Reading the mutants of a minibinder against an ABM domain protein

The target is an ABM domain-containing protein from Edwardsiella.

Target sequence: MSEVRIVATLVASAGQQEAVRHAALQLVEPSRAEAGNVRYDLHQEEGQAATLVFFEIWQSPQALTQHEKSAHFAAFLQAIEGRCASVEITRLRQIA

Starting minibinder: SEKIKETKKEIKEILKKAKELKKKFEREKGTPAFRKGGGAFILYLISAKHIILDKLKEEAKKNPELLKLYKKTEKFLEDFEKEVRAVQ

Computed backbone of the complex, before any changes:
Amino acid sequence: MSEVRIVATLVASAGQQEAVRHAALQLVEPSRAEAGNVRYDLHQEEGQAATLVFFEIWQSPQALTQHEKSAHFAAFLQAIEGRCASVEITRLRQIA
Amino acid sequence: SEKIKETKKEIKEILKKAKELKKKFEREKGTPAFRKGGGAFILYLISAKHIILDKLKEEAKKNPELLKLYKKTEKFLEDFEKEVRAVQ
């Protein structure tokens, strides 16, 4: 009930794949180190080099808010500014 | 006072850009394009509120009119973020 489950999909713009991938990779370990983080996994969609997918579980909405305020998230946002063709963020409820 | 004028200009610019972005959100919400690109509104609002506007808080406290503008801008960003997340 209190947990927040997120799938975030980023598609890098042409020519920006490496910059976005690098920024996303730098985000993983600091995010996992946050006390409120349950899961923080980065994936590249098979066959789609420009598409990255984050699987995230946070203990609470407050934990997610603290993540969004963090220095490492700020650095990530600055690094990807203007470099993504699309960003999709989906909040999920586990049903099985 | 020079810092106060600079801070006022920065807060006004945040609010202006947020209002422009809200017009774009209103045009795009409920469309197929919004599903693929709607996350960009969330990332902008997080940056504007928690990275850019928050840095201006201490200077804004030094002037009652500026603090009022700061709080108005903060509330606009908060309300807008709630609207975007509610559409998802």

Nothing here rests on binding measurements; every structure and every effect is a computed prediction.

Does I51L cost us anything in binding to the target? No, predicted binding holds. In the binder's second helix, I51 rests against A74 on a target helix. Leucine, equally greasy but branched differently, keeps that contact and also reaches target K69. The extra contact brings no clear benefit, so the starting design remains the parent, the best design so far and the basis for the next mutant.

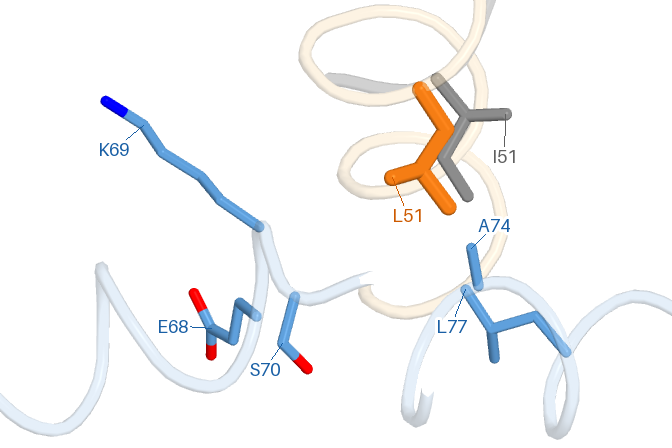
I51L beside target K69 and A74, with the old side chain in gray, the new one in orange and target residues in blue. Dashes in these pictures mark polar contacts in a single prediction; the discussion ignores those that don't recur across predictions.

In which direction does A40E push binding? Nowhere; the prediction stays put. Earlier in the same helix, the binder's A40 only grazes V87, on a target strand, and glutamate does no more. A charged tip has little to offer a valine, and it may simply point toward water. The parent keeps its alanine.

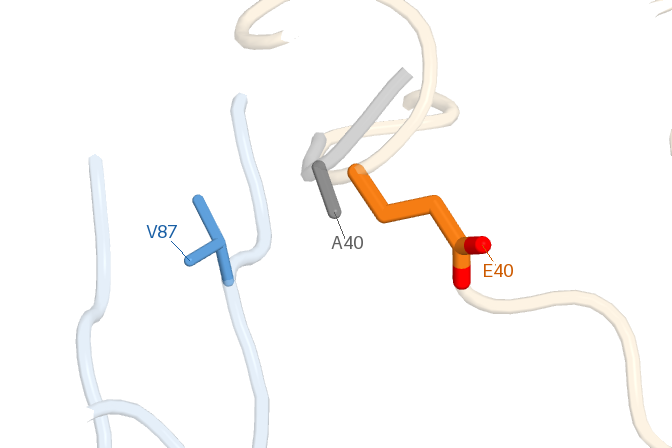
A40E next to target V87.

Does I51F strengthen how the binder holds onto the target? No, modelled binding stays roughly where it was. Where isoleucine touches target A74, the larger ring spreads across K69, A74 and L77. Position 51 seems to accept several hydrophobic shapes without rewarding extra bulk, and I51 stays.

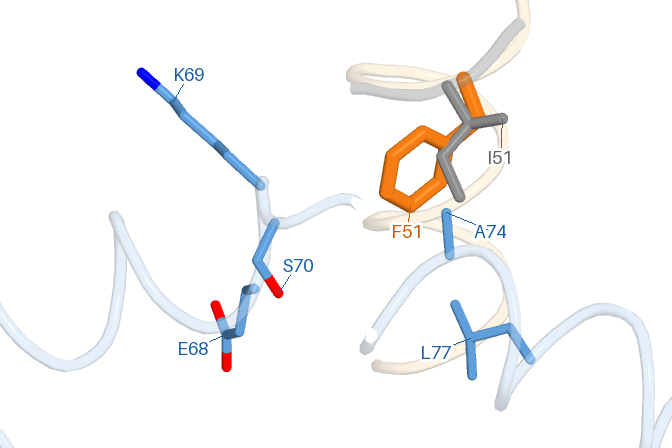
I51F with target K69, A74 and L77 among the surrounding residues.

Does A40L cost the binder any of its hold? No, it is predicted to gain binding. Alanine's methyl group hardly reaches target V87, whereas leucine sits firmly against it. Glutamate added length here to no effect, so the gain probably comes from covering a nonpolar side chain with another nonpolar one. The A40L mutant becomes the parent.

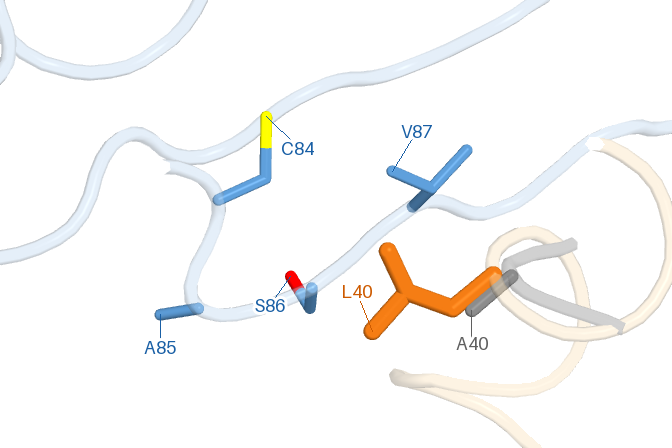
A40L alongside target C84, A85, S86 and V87.

Which way does S47R move binding? Neither way, in the prediction. The binder's S47, in the second helix, brushes target L77, and arginine makes only glancing contact with target L77 and E81. Elsewhere, binder R35 picks up a salt bridge with target E88, and binder L43 settles against target I89. These changes add up to no clear advantage, and the parent is unchanged.

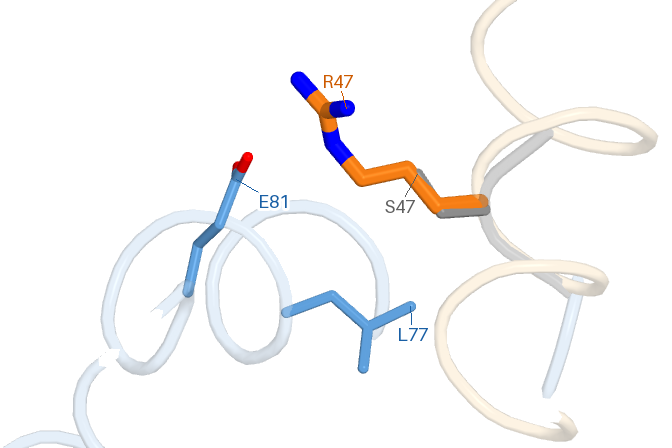
S47R near target L77 and E81.

Does H50N tighten the binder's grip? Yes, it strengthens predicted binding. H50, further along the second helix, leans on target K69. Asparagine preserves that contact and adds a hydrogen bond to the backbone of target E68. The small amide apparently fits a polar partner that the histidine ring leaves unused. We carry H50N forward together with A40L.

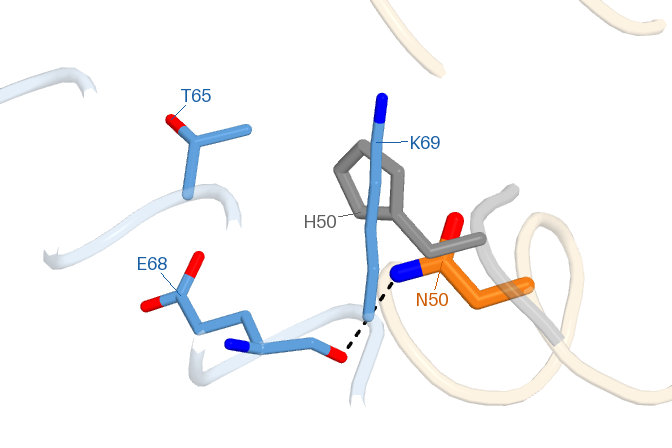
H50N with target T65, E68 and K69.

Does S47R, made on this new parent, cost us anything? No, computed binding again holds steady. This time the arginine forms a salt bridge with target E81, replacing serine's slight touch on target L77. An ion pair on a protein surface often gains little, since both charges give up favorable contact with water and a long side chain loses freedom. That may be the case here, and S47 stays.

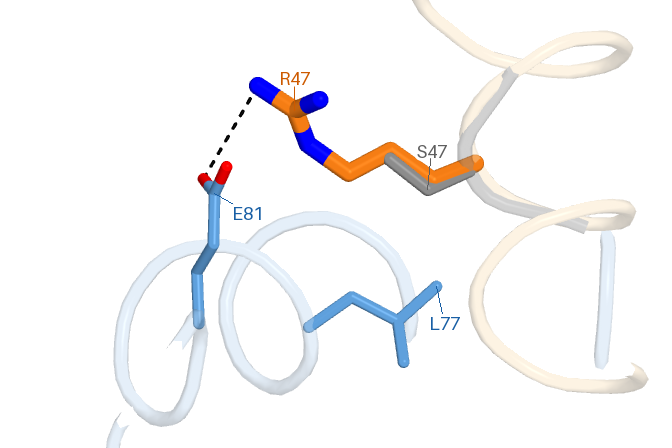
S47R on the A40L/H50N parent, with target L77 and E81.

In which direction does D54L push binding? Downward, according to the prediction. Neither aspartate nor leucine at this spot in the binder's second helix has a lasting contact with the target, so the contacts don't explain the drop. Losing a charge or exposing a greasy side chain might affect the binder itself, but that is a guess. The parent keeps D54.

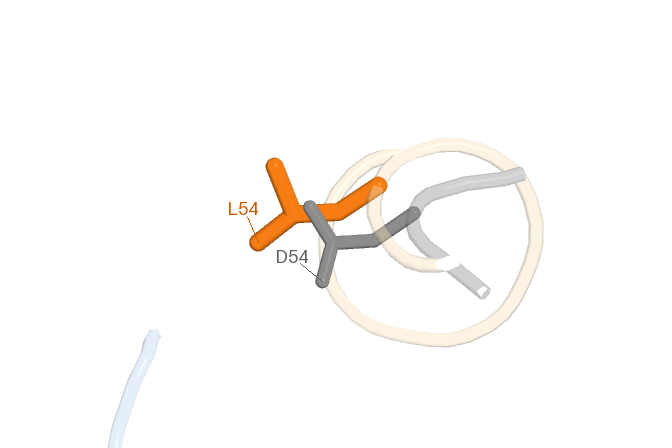
D54L, with no target residue close enough to be drawn.

Does D79E strengthen the binder's hold on the target? No, expected binding is about the same. Position 79 is in the binder's third helix and makes no consistent target contact with either residue. The mutation keeps the negative charge and adds one methylene group, a modest change that we leave behind.

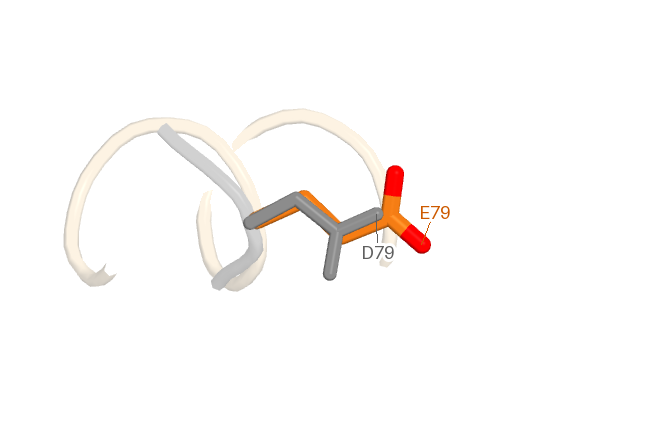
D79E, with no target residue near enough to appear.

Is there a binding cost to I42K? Yes, a large one in the prediction. From the second helix, the binder's I42 nestles against I89 on the target strand. Lysine makes only faint contact with I89 and with target E68. The nearby opposite charge evidently does not make up for losing a snug fit between two hydrophobic side chains, and I42 is retained.

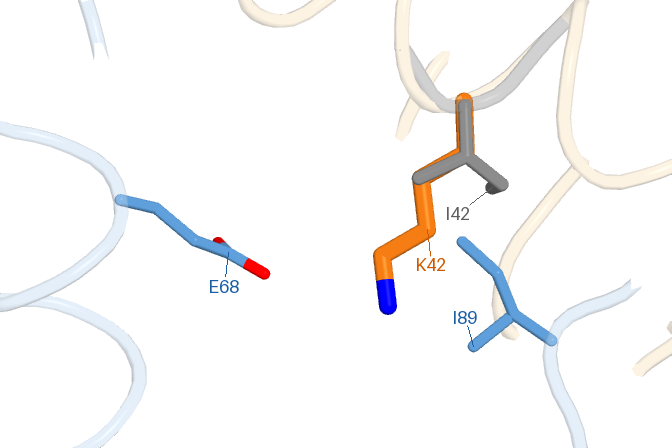
I42K with target E68 and I89.

Where does G37I take binding? Upward, the prediction says. The binder's G37, in the second helix, just skims target V87. Isoleucine touches both A85 and V87 of the target, though still lightly, and binder R35 now lies against target E88. Such slight contacts only partly explain the gain; replacing a flexible glycine may also steady this stretch of helix. The parent is now G37I/A40L/H50N.

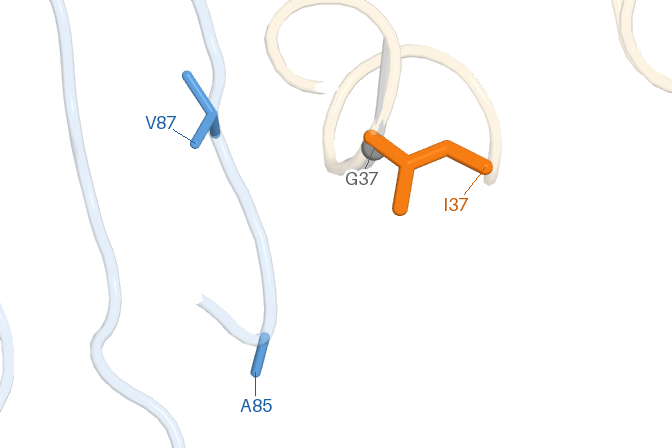
G37I beside target A85 and V87.

Does L40S give the binder a firmer hold? No, predicted binding gets weaker. In this parent, L40 covers target S86 and V87, and the small, polar serine scarcely reaches either. Binder Q88 gains a hydrogen bond to the backbone of target I89, but that does not rescue the mutant. The result supports the value of hydrophobic bulk at position 40, so leucine stays.

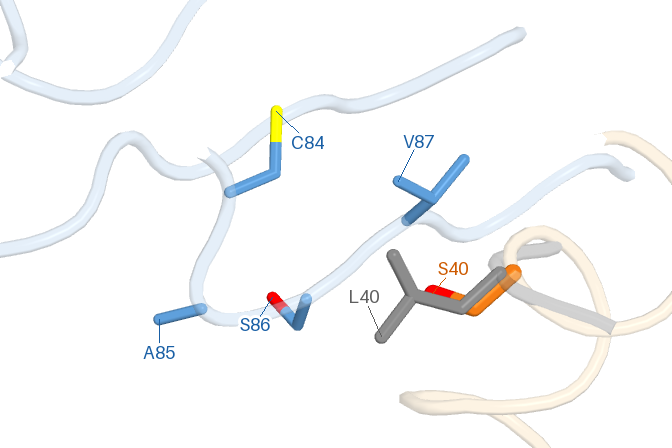
L40S alongside target C84, A85, S86 and V87.

Does I37V cost us any binding? No, modelled binding holds. Valine is one carbon shorter than isoleucine and makes the same light contacts with target A85 and V87. Whatever isoleucine contributes at binder position 37, a smaller branched side chain seems able to supply as well. With no clear gain, the parent keeps I37.

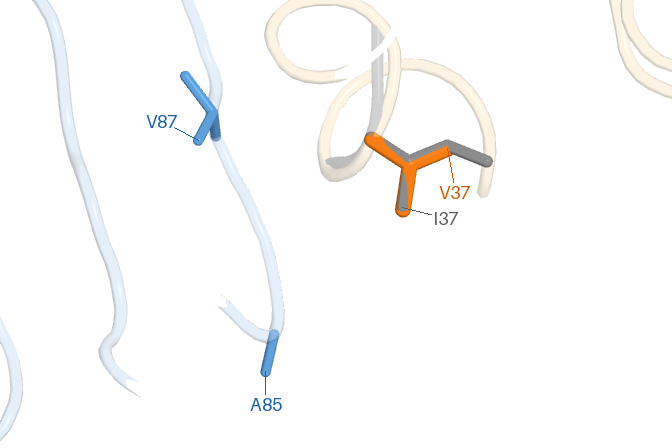
I37V beside target A85 and V87.

In which direction does I42H push binding? Steeply downward, in the prediction. Histidine still lies against target I89, as isoleucine does, but the neighboring binder residue L43 loses its own contact with I89. A flat, polar ring is probably a poor substitute in this hydrophobic cluster. Taken with the lysine result, this suggests that merely reaching I89 is not enough and that the side chain's chemistry and shape matter. I42 stays.

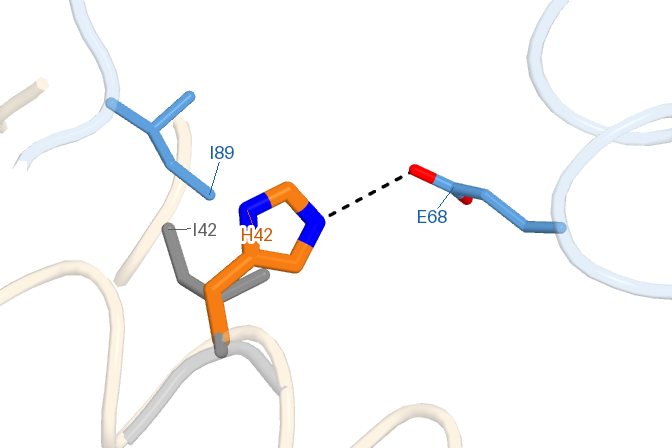
I42H with target E68 and I89.

Does Q88W strengthen how the binder holds onto the target? No, computed binding weakens. Q88, the binder's C-terminal residue, sits beyond the third helix and only brushes target I89 in the parent. Tryptophan presses against I89, and binder I51 gains contact with target Q78, but binder L43 loses touch with I89. The bulky ring may be disturbing a better arrangement around that residue. We keep the glutamine.

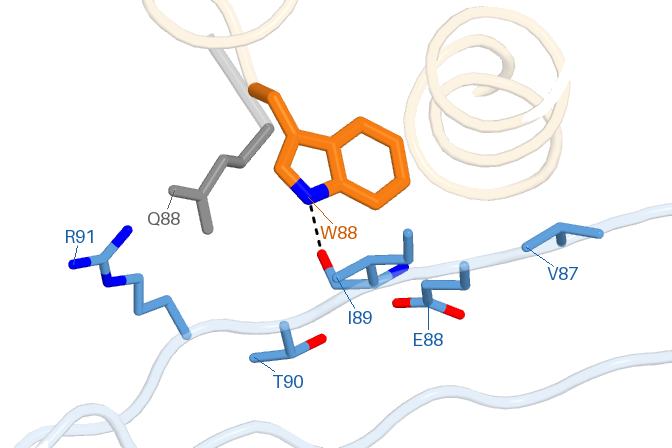
Q88W by the target strand running from V87 to R91.

Does G39M cost us anything? Yes, much of the predicted binding is lost. In the parent, binder G39 in the second helix makes a backbone-to-backbone hydrogen bond with target V87. With methionine there, the complex cannot be modelled with any confidence, so there are no reliable new contacts to describe. The likely reason is that the two backbones approach too closely to leave room for this side chain. Glycine stays.

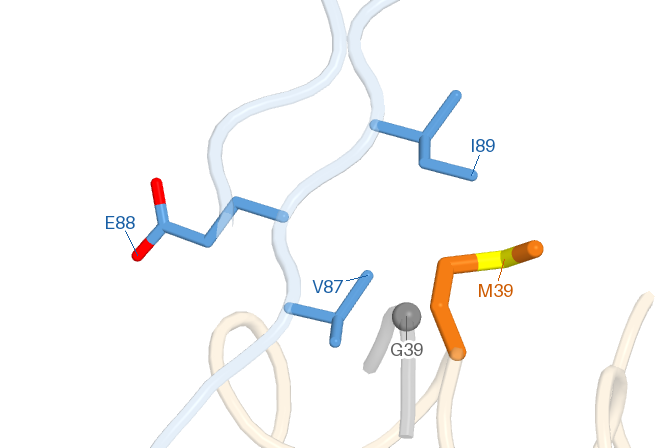
G39M with target V87, E88 and I89.

Which way does Q88N shift binding? It stays put in the prediction. The shorter amide at the binder's tail hydrogen-bonds to the backbone of target I89, which the parent's glutamine hardly touches, and binder I51 gains contact with target Q78. A bond at a chain end, which is often mobile, may be worth little. The parent is unchanged.

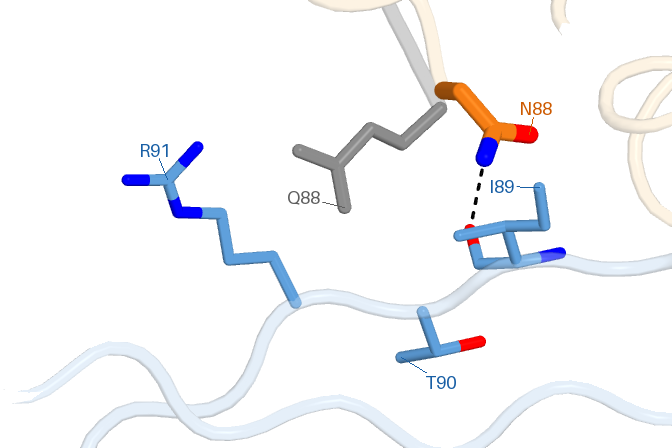
Q88N near target I89, T90 and R91.

Does G39V improve the binder's grip? No, predicted binding becomes far weaker. As with methionine, no trustworthy bound arrangement emerges to replace the one in which G39 hydrogen-bonds to the backbone of target V87. Valine could in principle make the same backbone bond, so crowding is the likelier problem. With a long side chain and a short, branched one both faring badly, the parent keeps G39.

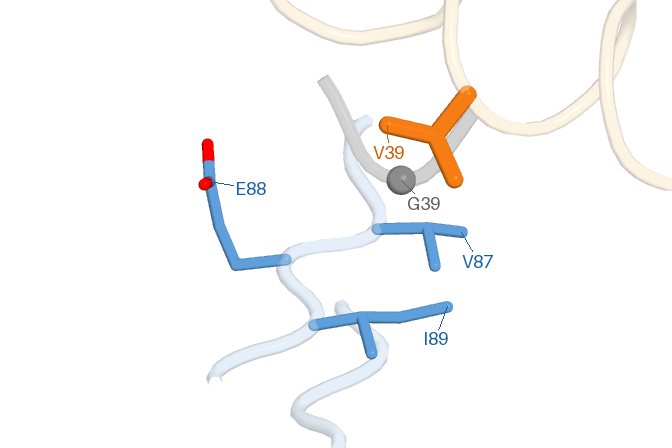
G39V with target V87, E88 and I89.

Does L40A cost us anything in binding? Yes, the prediction drops. Restoring the binder's original alanine preserves contact with target V87 but gives up the one leucine makes with S86. This agrees with the serine result and suggests that leucine's larger nonpolar surface still matters once the other mutations are in place. L40 stays.

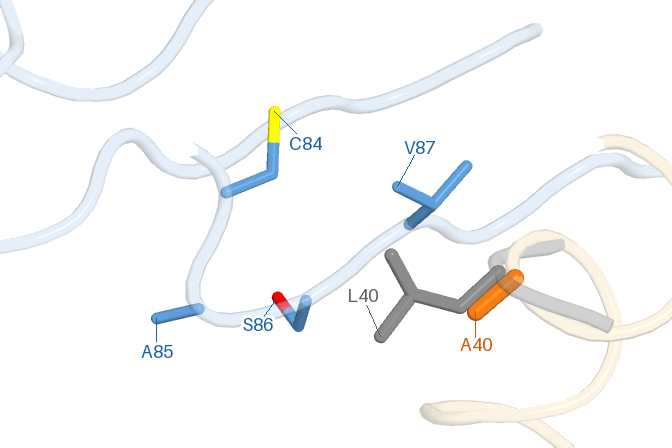
L40A alongside target C84, A85, S86 and V87.

The best design overall is G37I/A40L/H50N. It is predicted to bind far better than the starting design, and its interface is modelled with confidence.

Final sequence: SEKIKETKKEIKEILKKAKELKKKFEREKGTPAFRKIGGLFILYLISAKNIILDKLKEEAKKNPELLKLYKKTEKFLEDFEKEVRAVQ

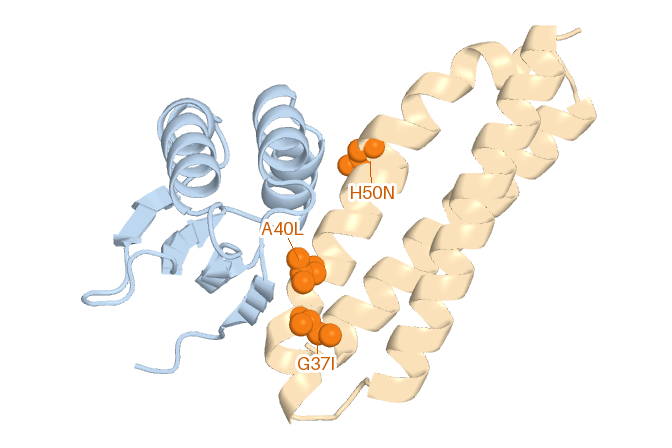
The whole final complex, with the target in pale blue, the binder in pale orange and the side chains that differ from the start as orange spheres.

So what does this target want from a binder? The predictions favor a helix that lies close against the target strand around V87 and I89 and continues across the target's helical residues E68, F73 and L77. At the strand, binder K36 and G39 hydrogen-bond to V87 through their backbones, and position 39 appears to need glycine. Position 40 does best with leucine covering target S86 and V87, while position 37 does well with either isoleucine or valine. Position 42 favors isoleucine against target I89 over the charged and polar replacements tried. Binder L43 and I46 complete the hydrophobic patch, though neither was mutated.

Further along, the predictions favor asparagine at binder position 50, bonded to the backbone of target E68, and accept isoleucine, leucine or phenylalanine at 51, near target A74. The final model also has salt bridges from binder R35 to target E88 and from binder R85 to target E68. Their worth is untested, and adding another from position 47 brings no clear gain.

The changes to avoid, on these predictions, are above all a side chain at binder position 39 and lysine or histidine at 42, followed by a small residue at 40, tryptophan at 88 and, for reasons that remain unclear, leucine in place of D54.